The target is a thioredoxin domain-containing protein from Thermaceae, and the sequence shown may be one domain of it.

Target sequence: MGRRSVGVVLAVLSLAATWAAKPGEKAPDFRLADAGGTPYTLASFKGKPVVITFWASWCTVCKAEFPKLHRLAQEYRVPFVVISREPRDTTQVVLSYMKAYPAFLPLVAAPGGDIPAAVADRFKVLGQPWTFVLDGEGRIVNLYAGRVEVEAIRDDLALAGYRGATP

The site follows the target's strand from Asn142 to Ala145 into the loop bearing Gly146 and Arg147. It also includes Leu126 to Trp130, Trp58 to Val61, Arg85 and residues near the N-terminus.

Starting 69-residue minibinder: MSALKINLSPDISFPESDADGLYEFLIELLEENGMPNDPEAQRALREFRETGDIEVGIDLFAYIAERVN

All structures and binding outcomes here are predictions from modeled complexes, not measurements. Substitutions are made in the binder, and each round is compared with the current lead, initially the starting design.

## Round 1

With phenylalanine 14 to methionine and glutamate 32 to aspartate, predicted engagement of the target wanes. In the lead, loop residue Phe14 rests against the target's Leu126, Gly127 and Trp130, while Glu32 in helix 1 only grazes its Lys22. The variant cannot be placed reliably. Losing the flat aromatic ring is a plausible cause, although the substitutions are not separated.

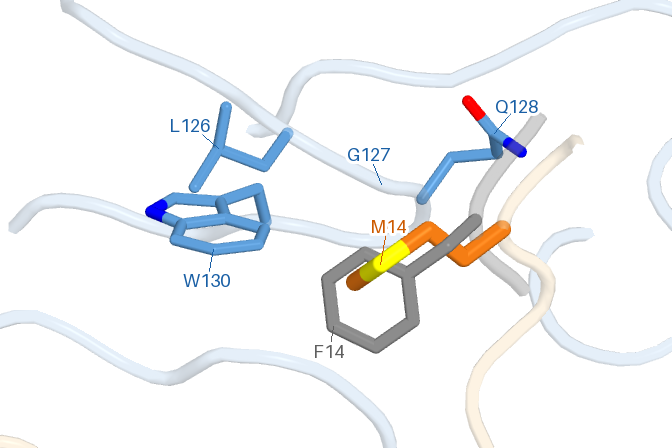
Phenylalanine 14 to methionine near target Leu126, Gly127 and Trp130, with the old side chain gray, the new one orange and target residues blue. Only one of the repeated predictions is pictured each time, with dashes for its possible hydrogen bonds; the text follows the consensus of the predictions, so the two can differ.

## Round 2

Leucine 8 to glycine with aspartate 18 to arginine is likely a setback. The binder's Leu8 hardly meets the target, but its Asp18, in helix 1, forms a salt bridge with target Arg85 and lies against Leu126. No dependable pose emerges. Arginine may repel Arg85, and glycine may loosen the binding loop.

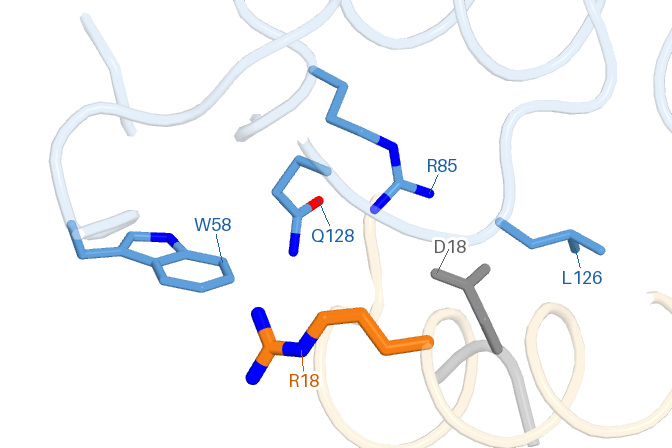
Aspartate 18 to arginine, laid onto the earlier pose, near target Arg85 and Leu126.

## Round 3

If asparagine 7 to glutamate and glutamate 28 to serine are applied, binding is expected to fall sharply. The binder's Asn7 pairs its backbone with the target's Leu143 and Ala145, hydrogen bonds to Asn142 and packs against Tyr144. Glu28, in helix 1, touches target Trp19 and forms a salt bridge with Lys22. The variant's placement is uncertain, and either loss could be responsible.

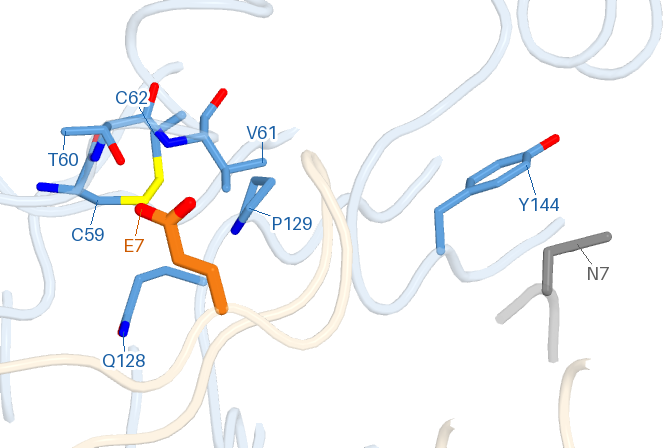
Asparagine 7 to glutamate, laid onto the earlier pose, with target residues including Gln128, Pro129 and Tyr144.

## Round 4

For aspartate 11 to glutamate, the predicted verdict is steady binding. Either acid in this binder loop makes backbone hydrogen bonds, packing contacts and a salt bridge with target Arg147. The long, flexible arginine probably accommodates the extra methylene. The lead is unchanged.

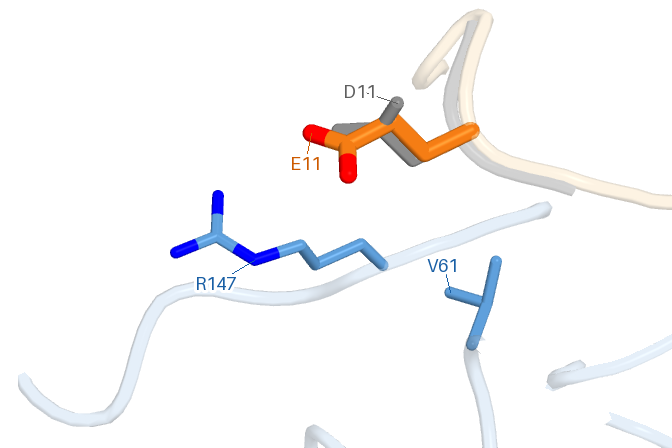
Aspartate 11 to glutamate near target Val61 and Arg147.

## Round 5

The effect of phenylalanine 14 to tyrosine is predicted to be much weaker binding. A single added hydroxyl leaves the model without a trustworthy pose. Together with round 1, this suggests that the largely nonpolar surface of target Leu126, Gly127 and Trp130 fits phenylalanine closely and tolerates little change in shape or polarity.

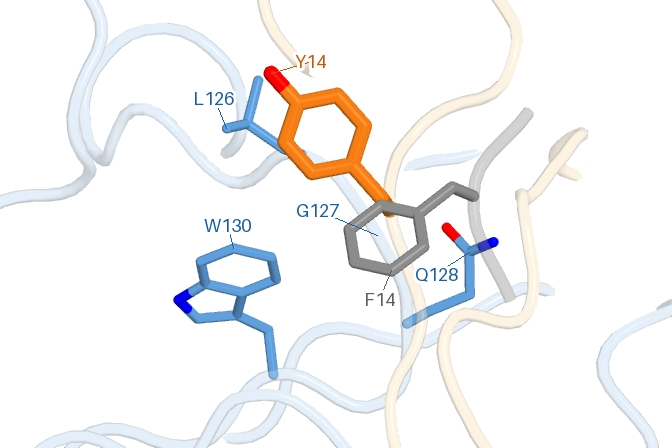
Phenylalanine 14 to tyrosine, laid onto the earlier pose, near target Leu126, Gly127 and Trp130.

## Round 6

With asparagine 7 to isoleucine and leucine 29 to glutamate, modeled engagement drops steeply. The binder's Leu29, in helix 1, has no persistent target contact, though a charge there could disturb the fold. The complex is poorly defined. Isoleucine, like glutamate in round 3, lacks the amide that can both donate and accept hydrogen bonds at the target strand, but neither round isolates position 7.

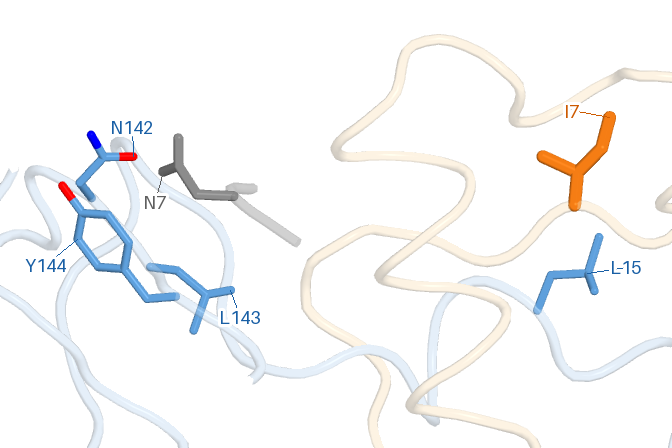
Asparagine 7 to isoleucine, laid onto the earlier pose, beside target Asn142, Leu143 and Tyr144.

## Round 7

Isoleucine 12 to phenylalanine with glutamate 32 to arginine is likely a major setback. The binder's Ile12 nestles against target Trp130, Ala145 and Gly146, and the variant finds no reliable placement. A ring may be too bulky there, while arginine at 32 would bring positive charge near target Lys22.

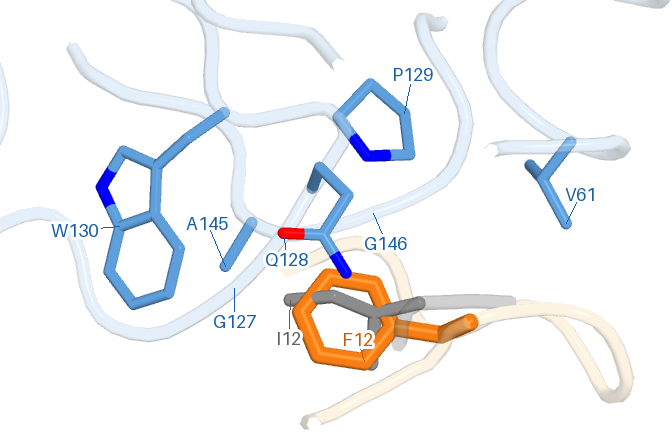
Isoleucine 12 to phenylalanine among target residues including Trp130, Ala145 and Gly146.

## Round 8

If aspartate 20 to glutamate is applied, binding is expected to stay flat. Neither residue at this helix 1 position holds a contact with the target, and the charge is conserved. The substitution is not retained.

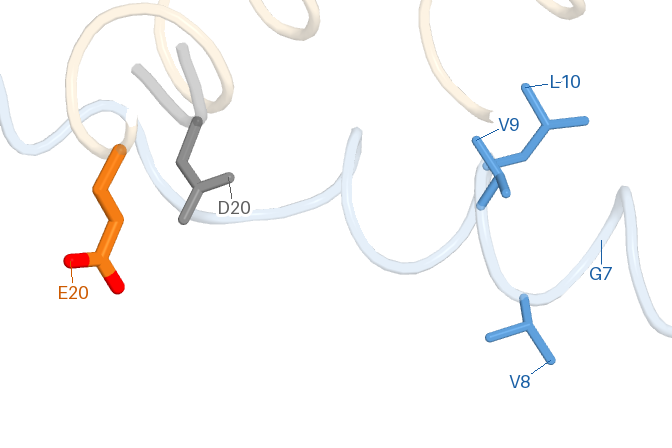
Aspartate 20 to glutamate with target Gly7 to Leu10.

## Round 9

For isoleucine 6 to asparagine, predicted binding worsens greatly. In the lead, loop residue Ile6 packs against the target's Trp19 and Leu143, whereas the variant has no well-defined pose. Asparagine is similar in size but polar, so the result suggests a need for hydrophobic contact beside the paired backbone.

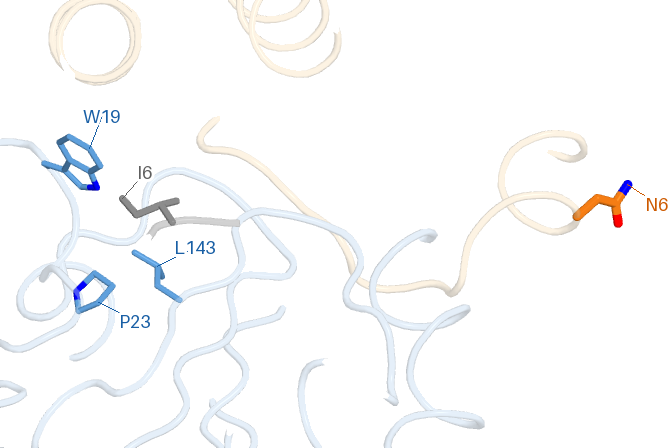
Isoleucine 6 to asparagine, laid onto the earlier pose, near target Trp19, Pro23 and Leu143.

## Round 10

The effect of aspartate 18 to glutamate and aspartate 20 to isoleucine is expected to be far weaker binding. No credible pose remains. Since the charge at binder position 18 is preserved, the salt bridge with target Arg85 may depend on aspartate's shorter reach. Alternatively, helix 1 may tolerate a hydrophobic residue at 20 poorly.

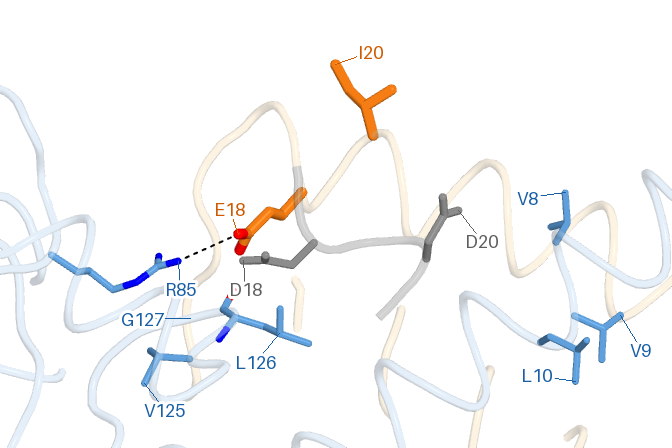
Aspartate 18 to glutamate and aspartate 20 to isoleucine, with target residues including Val9, Arg85 and Leu126.

## Round 11

With serine 13 to methionine and asparagine 37 to aspartate, predicted engagement intensifies. In the binder loop, Ser13 hydrogen bonds to target Gln128 through both backbone and side chain. Met13 keeps the backbone bonds and trades the hydroxyl's for packing against target Trp58, Cys59 and Val61. The binder's Pro15 also comes to rest on Trp58.

Loop position 37 makes no lasting target contact in either form, so the added hydrophobic packing is the likelier explanation, although it is not tested alone. Both substitutions enter the current lead.

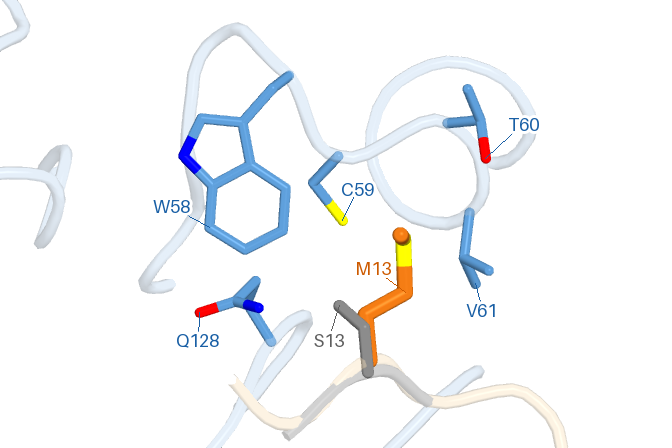
Serine 13 to methionine near target Trp58, Cys59, Thr60, Val61 and Gln128.

## Round 12

Aspartate 18 to leucine with glycine 21 to phenylalanine is likely a severe setback. Leucine cannot form the salt bridge with target Arg85. Gly21, in helix 1, just brushes target Leu126, where a ring may find little room. The variant's position is unresolved, so neither explanation can be confirmed.

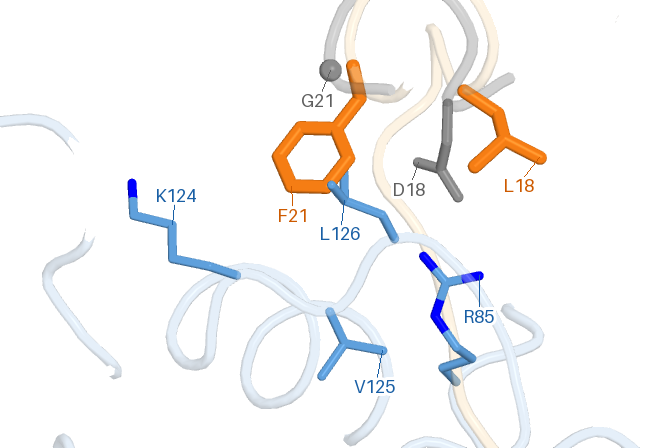
Aspartate 18 to leucine and glycine 21 to phenylalanine, laid onto the earlier pose, near target Arg85 and Lys124 to Leu126.

## Round 13

If leucine 8 to methionine and phenylalanine 25 to lysine are applied, binding is expected to go down. Phe25 projects from helix 1 onto the target's Trp19, Leu126 and Trp130, while the binder's Leu8 only skims Ala145. The model settles on no firm pose. Placing a charge on that hydrophobic patch seems the more probable cause.

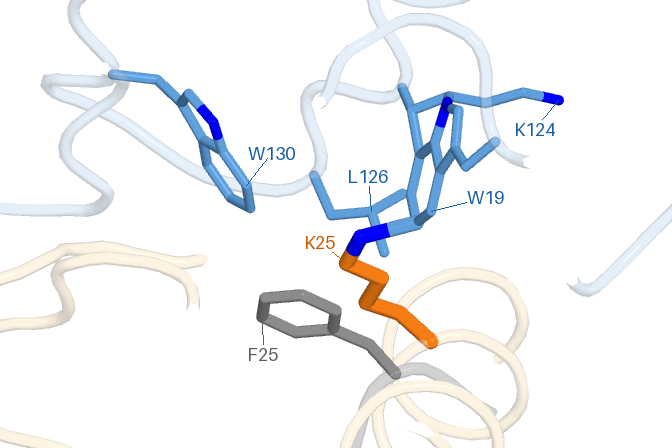
Phenylalanine 25 to lysine near target Trp19, Lys124, Leu126 and Trp130.

## Round 14

For proline 15 to serine, predicted binding improves. Both residues pack against target Trp58, so the contacts do not explain the gain. Removing proline's ring may let the binder loop settle more comfortably. Ser15 is carried forward.

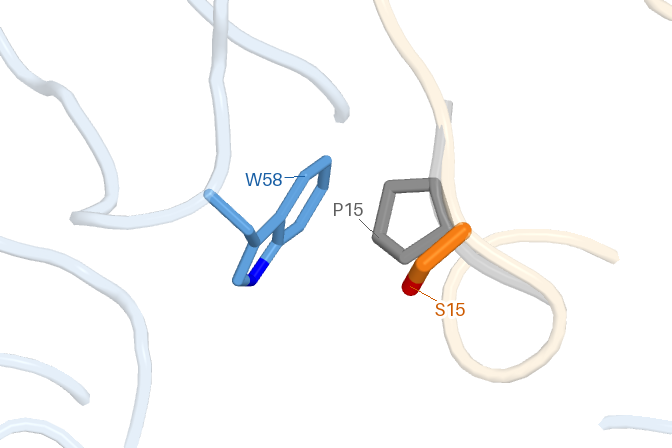
Proline 15 to serine beside target Trp58, with the old binder laid onto the new pose.

## Round 15

The effect of glutamate 16 to proline and isoleucine 58 to threonine is predicted to be stronger binding. Glu16, in helix 1, forms a salt bridge with target Arg4 that proline gives up. Binder position 58, in helix 3, has no stable target contact before or after. The pose shifts, and the binder's Leu4, Leu29 and Glu32 lose contacts they had in the lead with target Pro23, Trp19 and Lys22, respectively.

These losses do not account for the gain, though proline might stabilize the start of the helix. Both substitutions join the current lead.

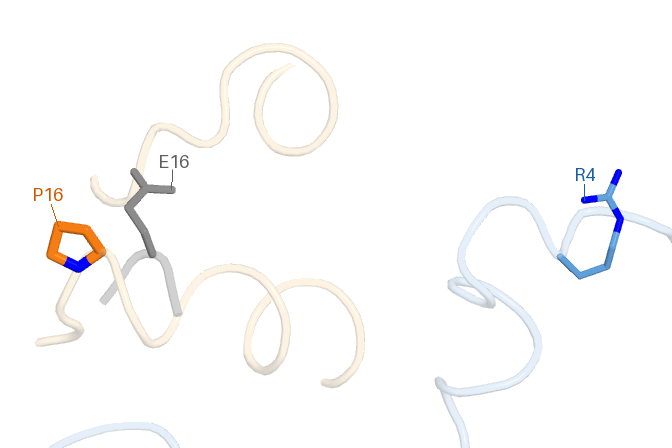
Glutamate 16 to proline near target Arg4.

## Round 16

With leucine 26 to alanine and proline 36 to serine, modeled engagement persists essentially unchanged. Neither position, in helix 1 and a loop respectively, holds the target. The binder's Leu4 regains its contact with target Pro23 without evident benefit, and the lead stands.

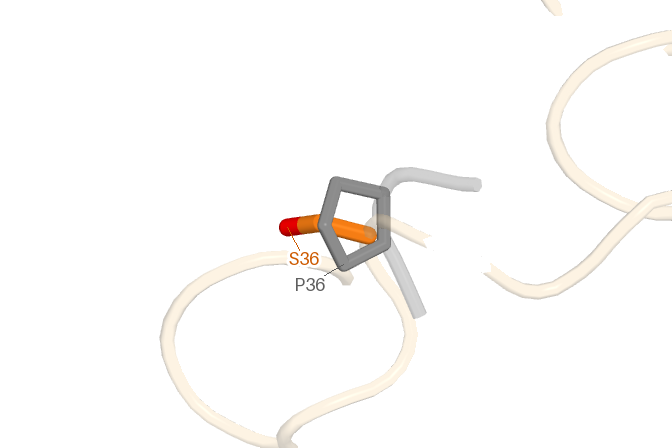
Proline 36 to serine, with no target residue close enough to be drawn.

## Round 17

Glycine 21 to methionine with glutamate 28 to aspartate is likely a large setback. In the current lead, Gly21 lies at the edge of target Leu126 and Glu28 packs against target Ala16. The variant cannot be positioned with confidence. As in round 12, bulk at 21 may obstruct helix 1, but shortening residue 28 could also contribute.

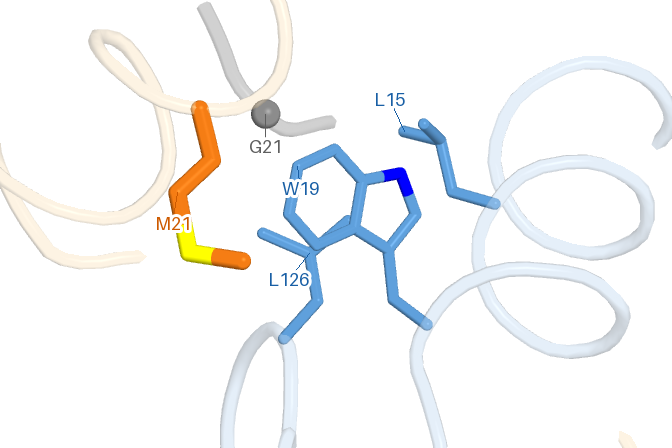
Glycine 21 to methionine near target Leu15, Trp19 and Leu126.

## Round 18

If glutamine 42 to arginine and aspartate 59 to arginine are applied, binding is expected to stay level. These positions, in helices 2 and 3, make no sustained target contact in either form. The pose shifts and the binder's Glu28 gains packing against target Thr18, but the variant does not displace the lead.

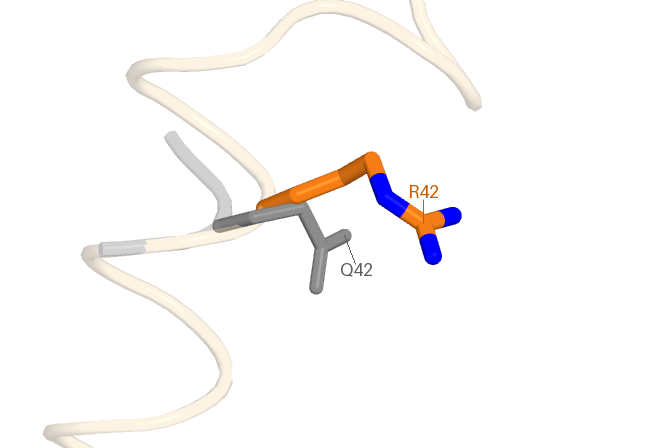
Glutamine 42 to arginine, with no target residue near enough to be drawn.

## The resulting design

The best design overall comes from round 15. It carries Met13, Ser15, Pro16, Asp37 and Thr58, has a confidently modeled interface, and is predicted to bind far better than the start.

Final sequence: MSALKINLSPDIMFSPSDADGLYEFLIELLEENGMPDDPEAQRALREFRETGDIEVGTDLFAYIAERVN

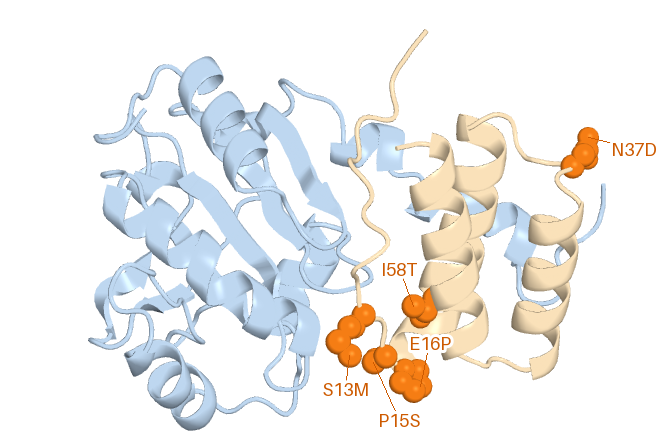
The final complex, with the target pale blue, the binder pale orange and side chains that differ from the start as orange spheres.

## What the predictions favor

The predictions favor an extended binder loop whose backbone, at positions 7, 9, 11 and 13, hydrogen bonds to target Leu143, Ala145, Arg147 and Gln128. Along it, they favor hydrophobic Ile6 against target Leu143, the Asn7 amide near Asn142, either acid at 11 for Arg147, and Ile12 against Trp130. The binder's Met13 covers target Trp58 to Val61, Phe14 meets Leu126 and Gly127, and serine is preferred to proline at 15.

In helix 1, the favored arrangement has Asp18 paired with target Arg85, glycine at 21, Phe25 on target Leu126 and Trp130, and Glu28 against target Ala16.

The clearest substitutions to avoid are asparagine at 6 and tyrosine at 14, each tested alone. Paired substitutions also argue, less firmly, against replacing the binder's Asn7, Asp18 or Glu28, adding bulk at 12 or 21, or placing a charge at 25.